Scientist: The target is a decapping nuclease from the nasuta subgroup: MHSGVATNRDHINGTLNLNVRLHRSGTKFPGAFPRLSCPQPIGCYSLNESRQFQDYASNVSYLNLPHRTEFPLDLNAGIERVQRKGEAAHKYKDIHDFCRYICNHQQELSRPSTDQKKGPNLSYDFVTFRGILRQIMCTPYERRKDYRLMATRLNGTIYLAKVETEADRLERESMTKQQLDMCSWGFKFEQYCTTEDPKKLPDTTSPVNEAKEFDCVFHLTLNGLQVLFAAEMDGIKSNAT

The starting minibinder is: MSFERVSDDTLLFSFDEYGDLSPKEQVRVFLESLGFSDDDAAKDFLELLHQIAIRAFEEDGSDADEIEININPS

Here is the predicted structure of the unmutated complex.
């Protein structure tokens, strides 16, 4: 496989530093286009309003777009009552929740094996999140936006989780009220556009809860590599009324 | 807004930049949304994924099953 990226690796104190530079020539790279598949949805899980794991679609919502006469939408409505995730997003909690899904579904996700193994023996090369895949894909085109991952190898599967850098932490801790409000506008838009009961209009008056989550699990093939990833989804569009 | 079909009458959706795309189109748009206009971007992505995950564990003297990886774009 030929590529247009140059990397420089440096191992210091058990940490890999990977310096990435995009290098393009005027010539096209030789070789076949990498074989990629569409992500296949294979399951889901939810986090409730207290971010507790639930192995089903308990927090799914249904698409119900506002009529044109309801625009413009006030994304600041009720913003002082927003229920934010809070500081207590535990380190690695997102990957731990996904691993709980994986453990509950090992039968479907595991390789055939005659060996007794500790932990899951998945038929996947990677376990990660859509946002991490997107960030890796963006890396050659980013300028000075460093990020950190934790890679964990278990039974031939590499689990990738995002780790907050010191710069990330400082940015999060220094957000003004206006910046926090802007982060909440997307959640308010979702409140206008979704309902928990497909026979009812959206409830736009209750406080927005930013802690609940509906996650879907996907199988993706990348040039022979098998990737299991989770992605937060905002809901379902159903043809039934 | 993007959709992912689960059954004949049910779609998953997200209010992200993927819109109303099939899963196959989402893979293509995923590559394209970052300015990838050809095969080279897909190859760059696969090389980085290989460096990040596979080669991270190839260092001499490392028996570790966990490693932190700092990625520093220039």

Every structure and binding outcome here comes from computation rather than experiment.

The first round changes binder Glu4 to Leu, Val27 to Ala and Glu66 to Ser. What happens?

Colleague: Strand residues Glu4 and Glu66 touch target Phe218 and Thr152, respectively, while loop residue Val27 has no lasting partner. The set is expected to help and becomes the incumbent. Leu4 keeps target Phe218, plausibly suiting its ring better than a charge does. Ala27 meets target Met137 and Cys138, and Ser66 hydrogen-bonds to Thr152.

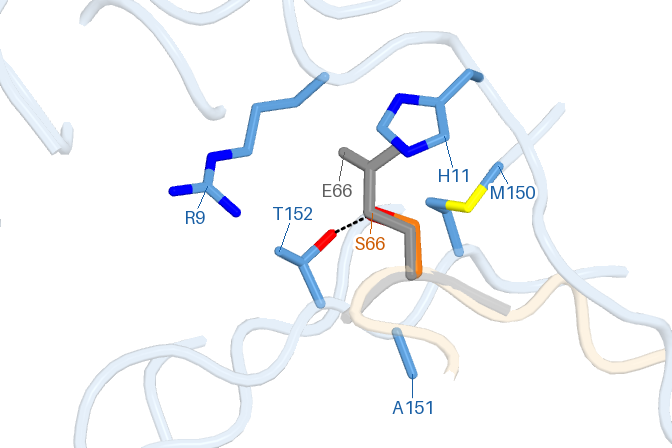
Glu66 (gray) to Ser (orange) is shown with target Met150, Ala151 and Thr152 (blue). Only one of the repeated predictions is pictured each time, with dashes for its possible hydrogen bonds; some don't hold up in repeat predictions, and the text doesn't count them.

Scientist: What about binder Phe36 to His and Ile67 to Leu?

Colleague: Loop residue Phe36 grazes target Leu36; Ile67, in the third strand, contacts target Gly14, Thr15 and Ala151. These mutations should help, and both carry forward. His36 settles against target Leu36, and Leu67 trades target Thr15 for His11. Either could improve the fit.

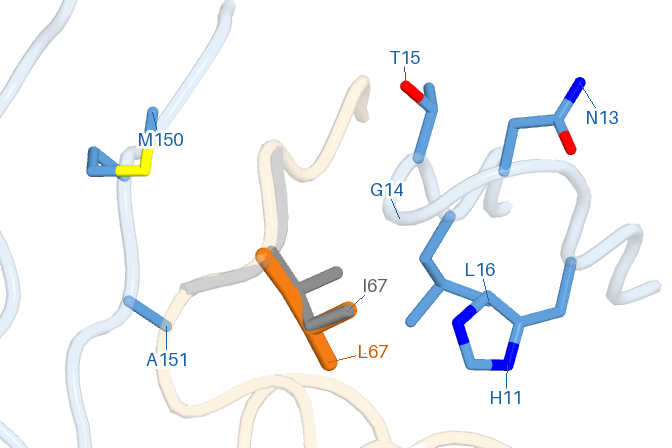
Ile67 to Leu appears beside target His11, Gly14 and Ala151.

Scientist: And binder Phe45 to Leu, Ile52 to Leu and Asn72 to Glu?

Colleague: The first two, on the helix, share target Ile136; Asn72 pairs with the backbone of target Leu18 and Val20. Little change is expected, so the incumbent stays. Glu72 forms a salt bridge with target Arg21 but loses Leu18, while Leu52 moves to Val20. Gains and losses may cancel.

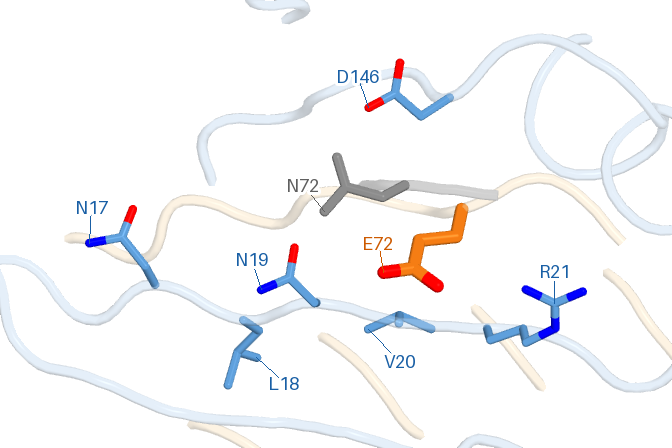
Asn72 to Glu is drawn with target Leu18, Val20 and Arg21.

Scientist: How do binder Phe15 to Trp and Ser74 to Gly fare?

Colleague: Loop residue Phe15 nestles among target Leu63, Phe189, Cys193 and Thr194; terminal Ser74 bonds to target Val20. The pair is expected to hurt and is dropped. Trp15 loses target Thr194, and Gly74 loses the bonds. An oversized ring or a looser tail could be responsible.

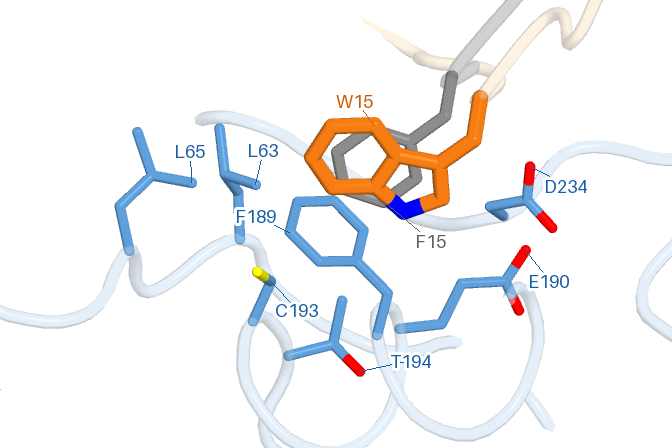
Phe15 to Trp sits among target Leu63, Phe189 and Thr194.

Scientist: Next come binder Leu31 to Met, Ala56 to Gln and Leu67 to Ala.

Colleague: Loop residue Leu31 touches target Leu36 and Met137, helical Ala56 skims target Leu16, and Leu67 contacts target His11 and Gly14. This likely hurts, leaving the incumbent in place. Met31 retains only Met137, and Ala67 shifts to target Leu16. Reduced packing may outweigh new backbone bonds nearby.

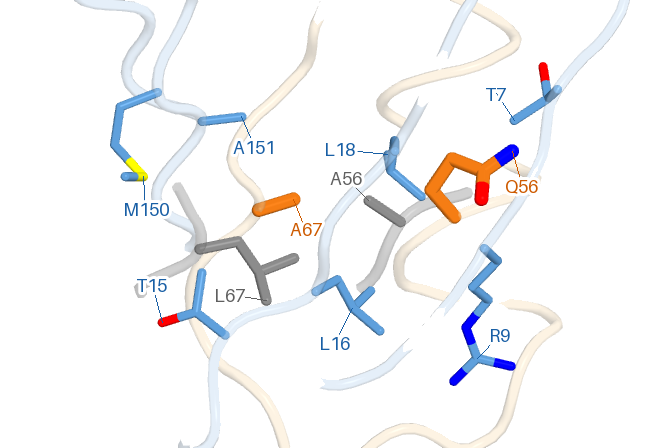
Leu67 to Ala and Ala56 to Gln appear with target Arg9, Leu16 and Ala151.

Scientist: What of binder Gln51 to Ile and Ile71 to Val?

Colleague: Helical Gln51 hardly reaches the target, while strand residue Ile71 rests against target Tyr147 and Leu149. The prediction is neutral, and neither is kept. Ile51 gains target Val5, perhaps offsetting the shorter Val71's loss of Leu149.

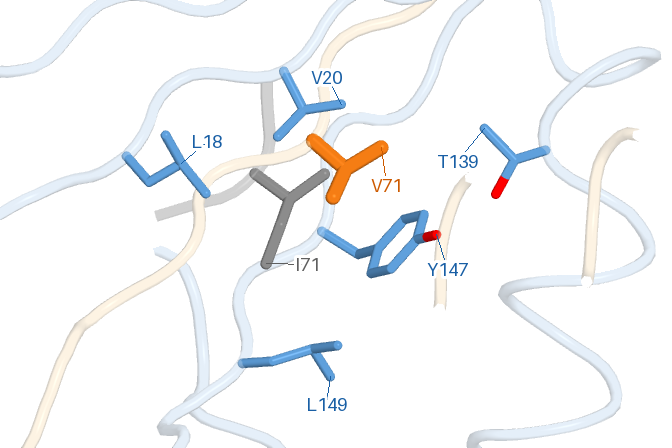
Ile71 to Val is shown near target Tyr147 and Leu149.

Scientist: Suppose the binder takes Phe3 to Met, Leu11 to Tyr and Asn72 to Lys?

Colleague: Strand residues Phe3 and Leu11 touch target Lys237; Asn72 touches target Asp146. No real difference is expected, so the incumbent holds. Met3 loses target Leu63, while Lys72 makes a salt bridge to Asp146. Neither charge at binder position 72 brings an evident advantage, though companion mutations could mask one.

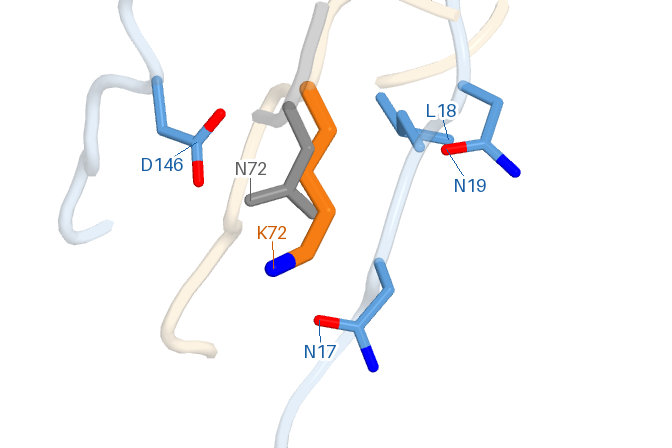
Asn72 to Lys appears beside target Leu18 and Asp146.

Scientist: And binder Asp40 to Glu, Asp44 to Ser and Ala53 to Ile, all on the helix?

Colleague: Asp40 has no consistent partner, Asp44 contacts target Gly4, Val5 and Pro140, and Ala53 touches target Phe126 and Ile158. This round is expected to help greatly and supplies the new incumbent. The binder repositions: Glu40 meets target Phe33, Ser44 meets target Phe29, and Ile53 adds target Leu160. Fuller hydrophobic packing may contribute, but no mutation is isolated.

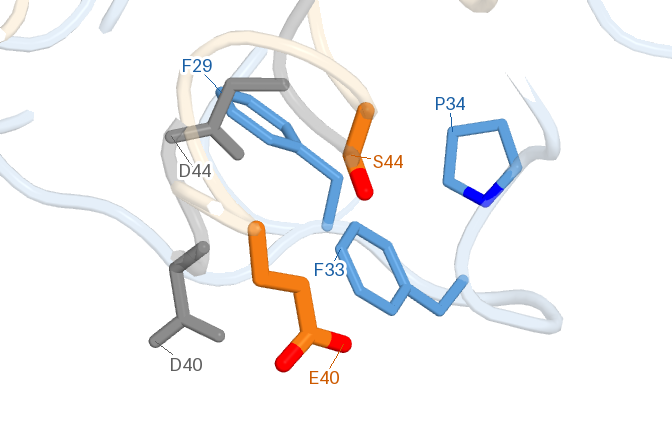
Asp44 to Ser and Asp40 to Glu appear near target Phe29 and Phe33, with the old binder overlaid on the new pose.

Scientist: What follows from binder Arg5 to Phe, Leu34 to Ser and Phe45 to Glu?

Colleague: Strand residue Arg5 brushes target Pro41, and loop residue Leu34 touches target Pro39. Phe45 now lies among target Val5, Leu22, Phe29, Ile136, Thr139 and Pro140. Expected to hurt badly, the set is discarded. Glu45 keeps only Ile136 and Pro140, and Ser34 leaves Pro39. A charge in that hydrophobic pocket is probably costly.

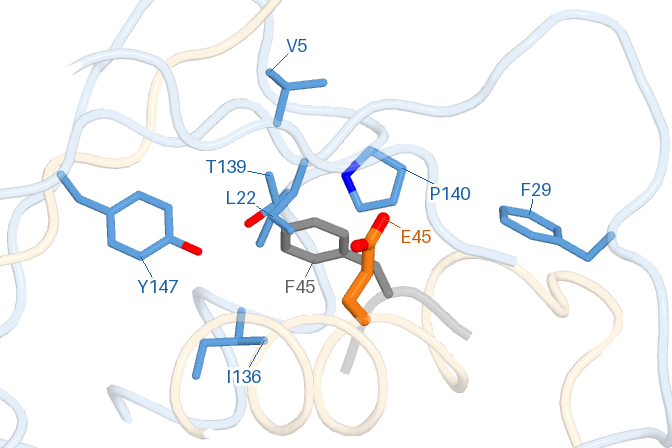
Phe45 to Glu sits among target Phe29, Ile136 and Pro140.

Scientist: How about binder Lys43 to Asp and Glu68 to Asp?

Colleague: Helical Lys43 touches target Phe33 and Leu36; strand residue Glu68 lies against target Arg148 and Met150. Predicted binding hardly moves, and the incumbent remains. Asp68 gains a salt bridge to Arg148 as binder Asn70 loses its bond there, possibly an even trade.

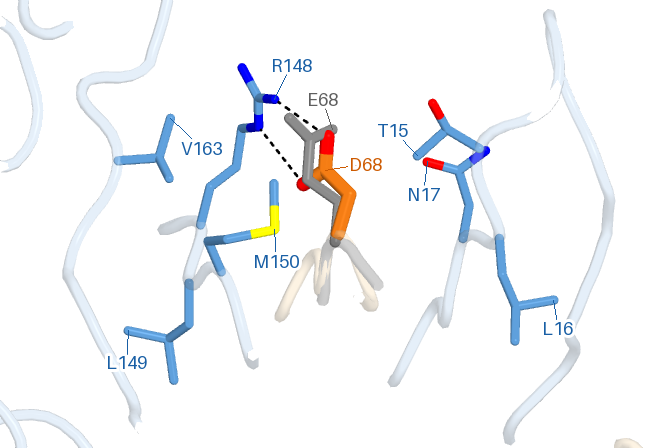
Glu68 to Asp is drawn with target Arg148 and Met150.

Scientist: Then binder Leu11 to Trp, Pro23 to His and Leu67 to Tyr?

Colleague: Leu11 touches target Lys237, loop residue Pro23 meets target Tyr141 and Glu142, and Leu67 now rests on target Leu16 and Leu18. This should hurt substantially, so none survives. His23 disengages, Trp11 keeps only its backbone bond, and Tyr67 loses Leu18. The bulkier rings may fit poorly.

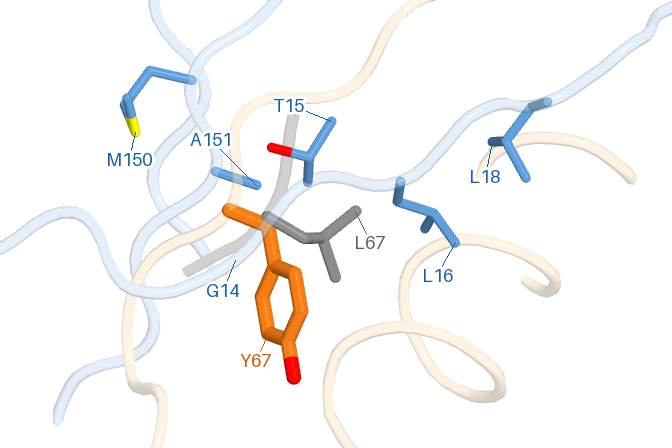
Leu67 to Tyr appears with target Leu16, Leu18 and Ala151.

Scientist: And binder Leu11 to Tyr, Pro23 to Tyr and Phe45 to Met?

Colleague: The originals contact the target's Lys237, Tyr141 and Ile136 pocket, respectively. The combination is expected to hurt and is set aside. Tyr23 adds a hydrogen bond to target Glu142, but Met45 loses target Val5, and binder Asp65 loses its salt bridge to target Arg153. Tyr11 appears in an earlier neutral set, making the other two likelier causes.

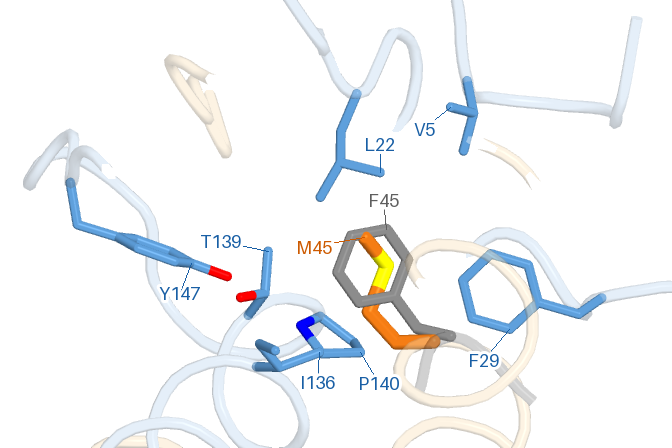
Phe45 to Met is shown among target Val5, Phe29 and Ile136.

Scientist: What do binder Leu12 to Phe, Ala27 to Pro and Phe30 to Trp do?

Colleague: Strand residue Leu12 touches target Phe214, Cys216 and Phe218; loop residues Ala27 and Phe30 share target Met137. They are predicted to hurt severely, and the incumbent stands. Phe12 adds target Met233 and Ile236, but Trp30 loses Met137, and binder Pro23 and Lys24 leave target Tyr141. The loop may be distorted.

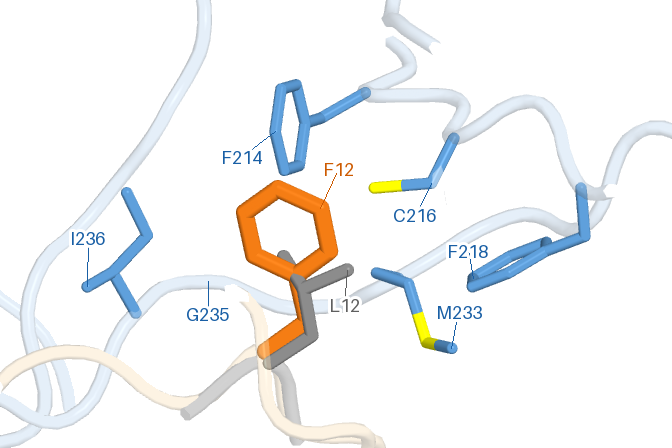
Leu12 to Phe appears beside target Phe214, Phe218 and Met233.

Scientist: Consider binder Asp9 to Ser, His36 to Tyr and Phe57 to Glu.

Colleague: Loop residue Asp9 bonds to target Asn239, and His36 to the backbone of target Leu36 and Ser37. Helical Phe57 contacts target Ala151, Arg153 and Ile158. Expect this to hurt sharply; nothing is retained. The binder shifts, Ser9 keeps its bond, Tyr36 loses Ser37, and Glu57 merely grazes Arg153. Losing the aromatic packing plausibly matters.

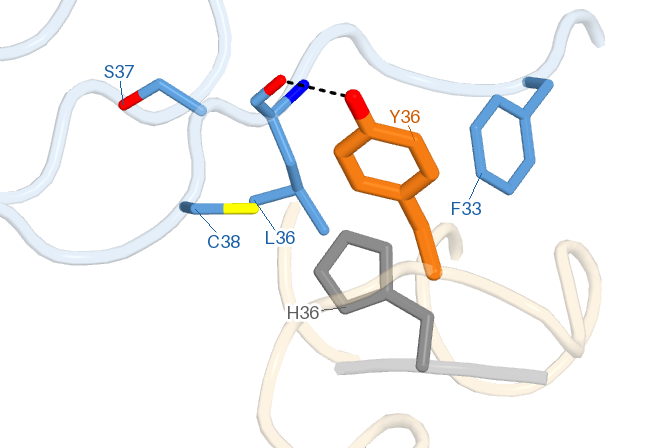
His36 to Tyr is drawn with target Leu36 and Ser37.

Scientist: And binder Glu40 to Phe, Ala42 to Leu and Ser74 to Gln?

Colleague: Glu40 touches target Phe33, helical Ala42 touches target Met137, and Ser74 now only skims the target. This round is expected to hurt considerably and is rejected. Phe40 moves to target His23, Phe29 and Tyr141, Leu42 meets target Pro34, and Gln74 bonds to target Asn19 and Val20. Binder His36 loses its hydrogen bonds, perhaps displaced by the bulkier helix.

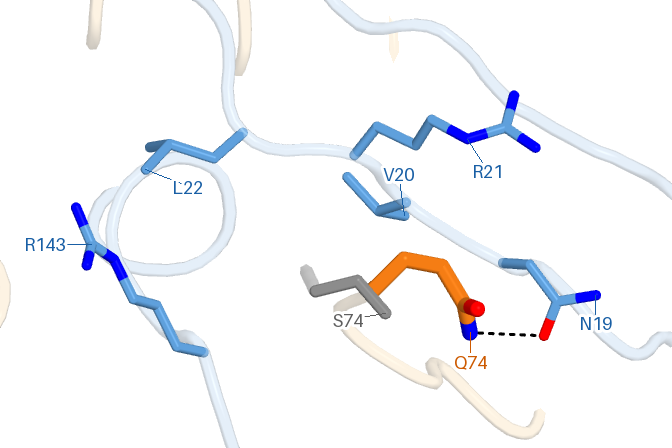
Ser74 to Gln appears near target Asn19, Val20 and Arg21.

Scientist: Which design is best overall?

Colleague: The incumbent from round eight, which also carries the mutations of rounds one and two. Its modelled interface is confident, and it is predicted to bind far better than the start: MSFLRVSDDTLLFSFDEYGDLSPKEQARVFLESLGHSDDEAAKSFLELLHQIIIRAFEEDGSDADSLEININPS

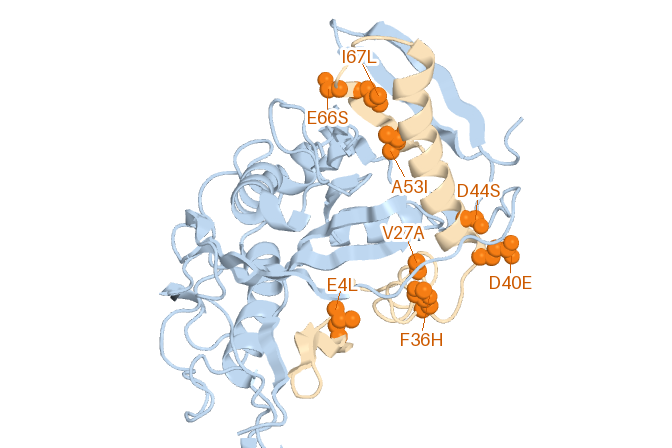
The final complex shows the target in pale blue and the binder in pale orange, with mutated side chains as orange spheres.

Scientist: What does this target want from a binder?

Colleague: The predictions favor backbone pairing along binder positions 11 to 13 and 67 to 72, supported by hydrophobic packing. They favor keeping binder Phe15, Phe30, Phe45 and Phe57, with medium aliphatic side chains at 4, 53 and 67, compact Pro23, Ala27 and Ala42, and a hydrogen-bonding His36. Binder Glu40, Ser44 and Ser66 also belong to the favored sets.

Since mutations come in groups, individual preferences remain inferences. The predictions argue against acidic residues at binder positions 45 and 57, enlarging side chains that already fit, and relying on an extra salt bridge at 68 or 72.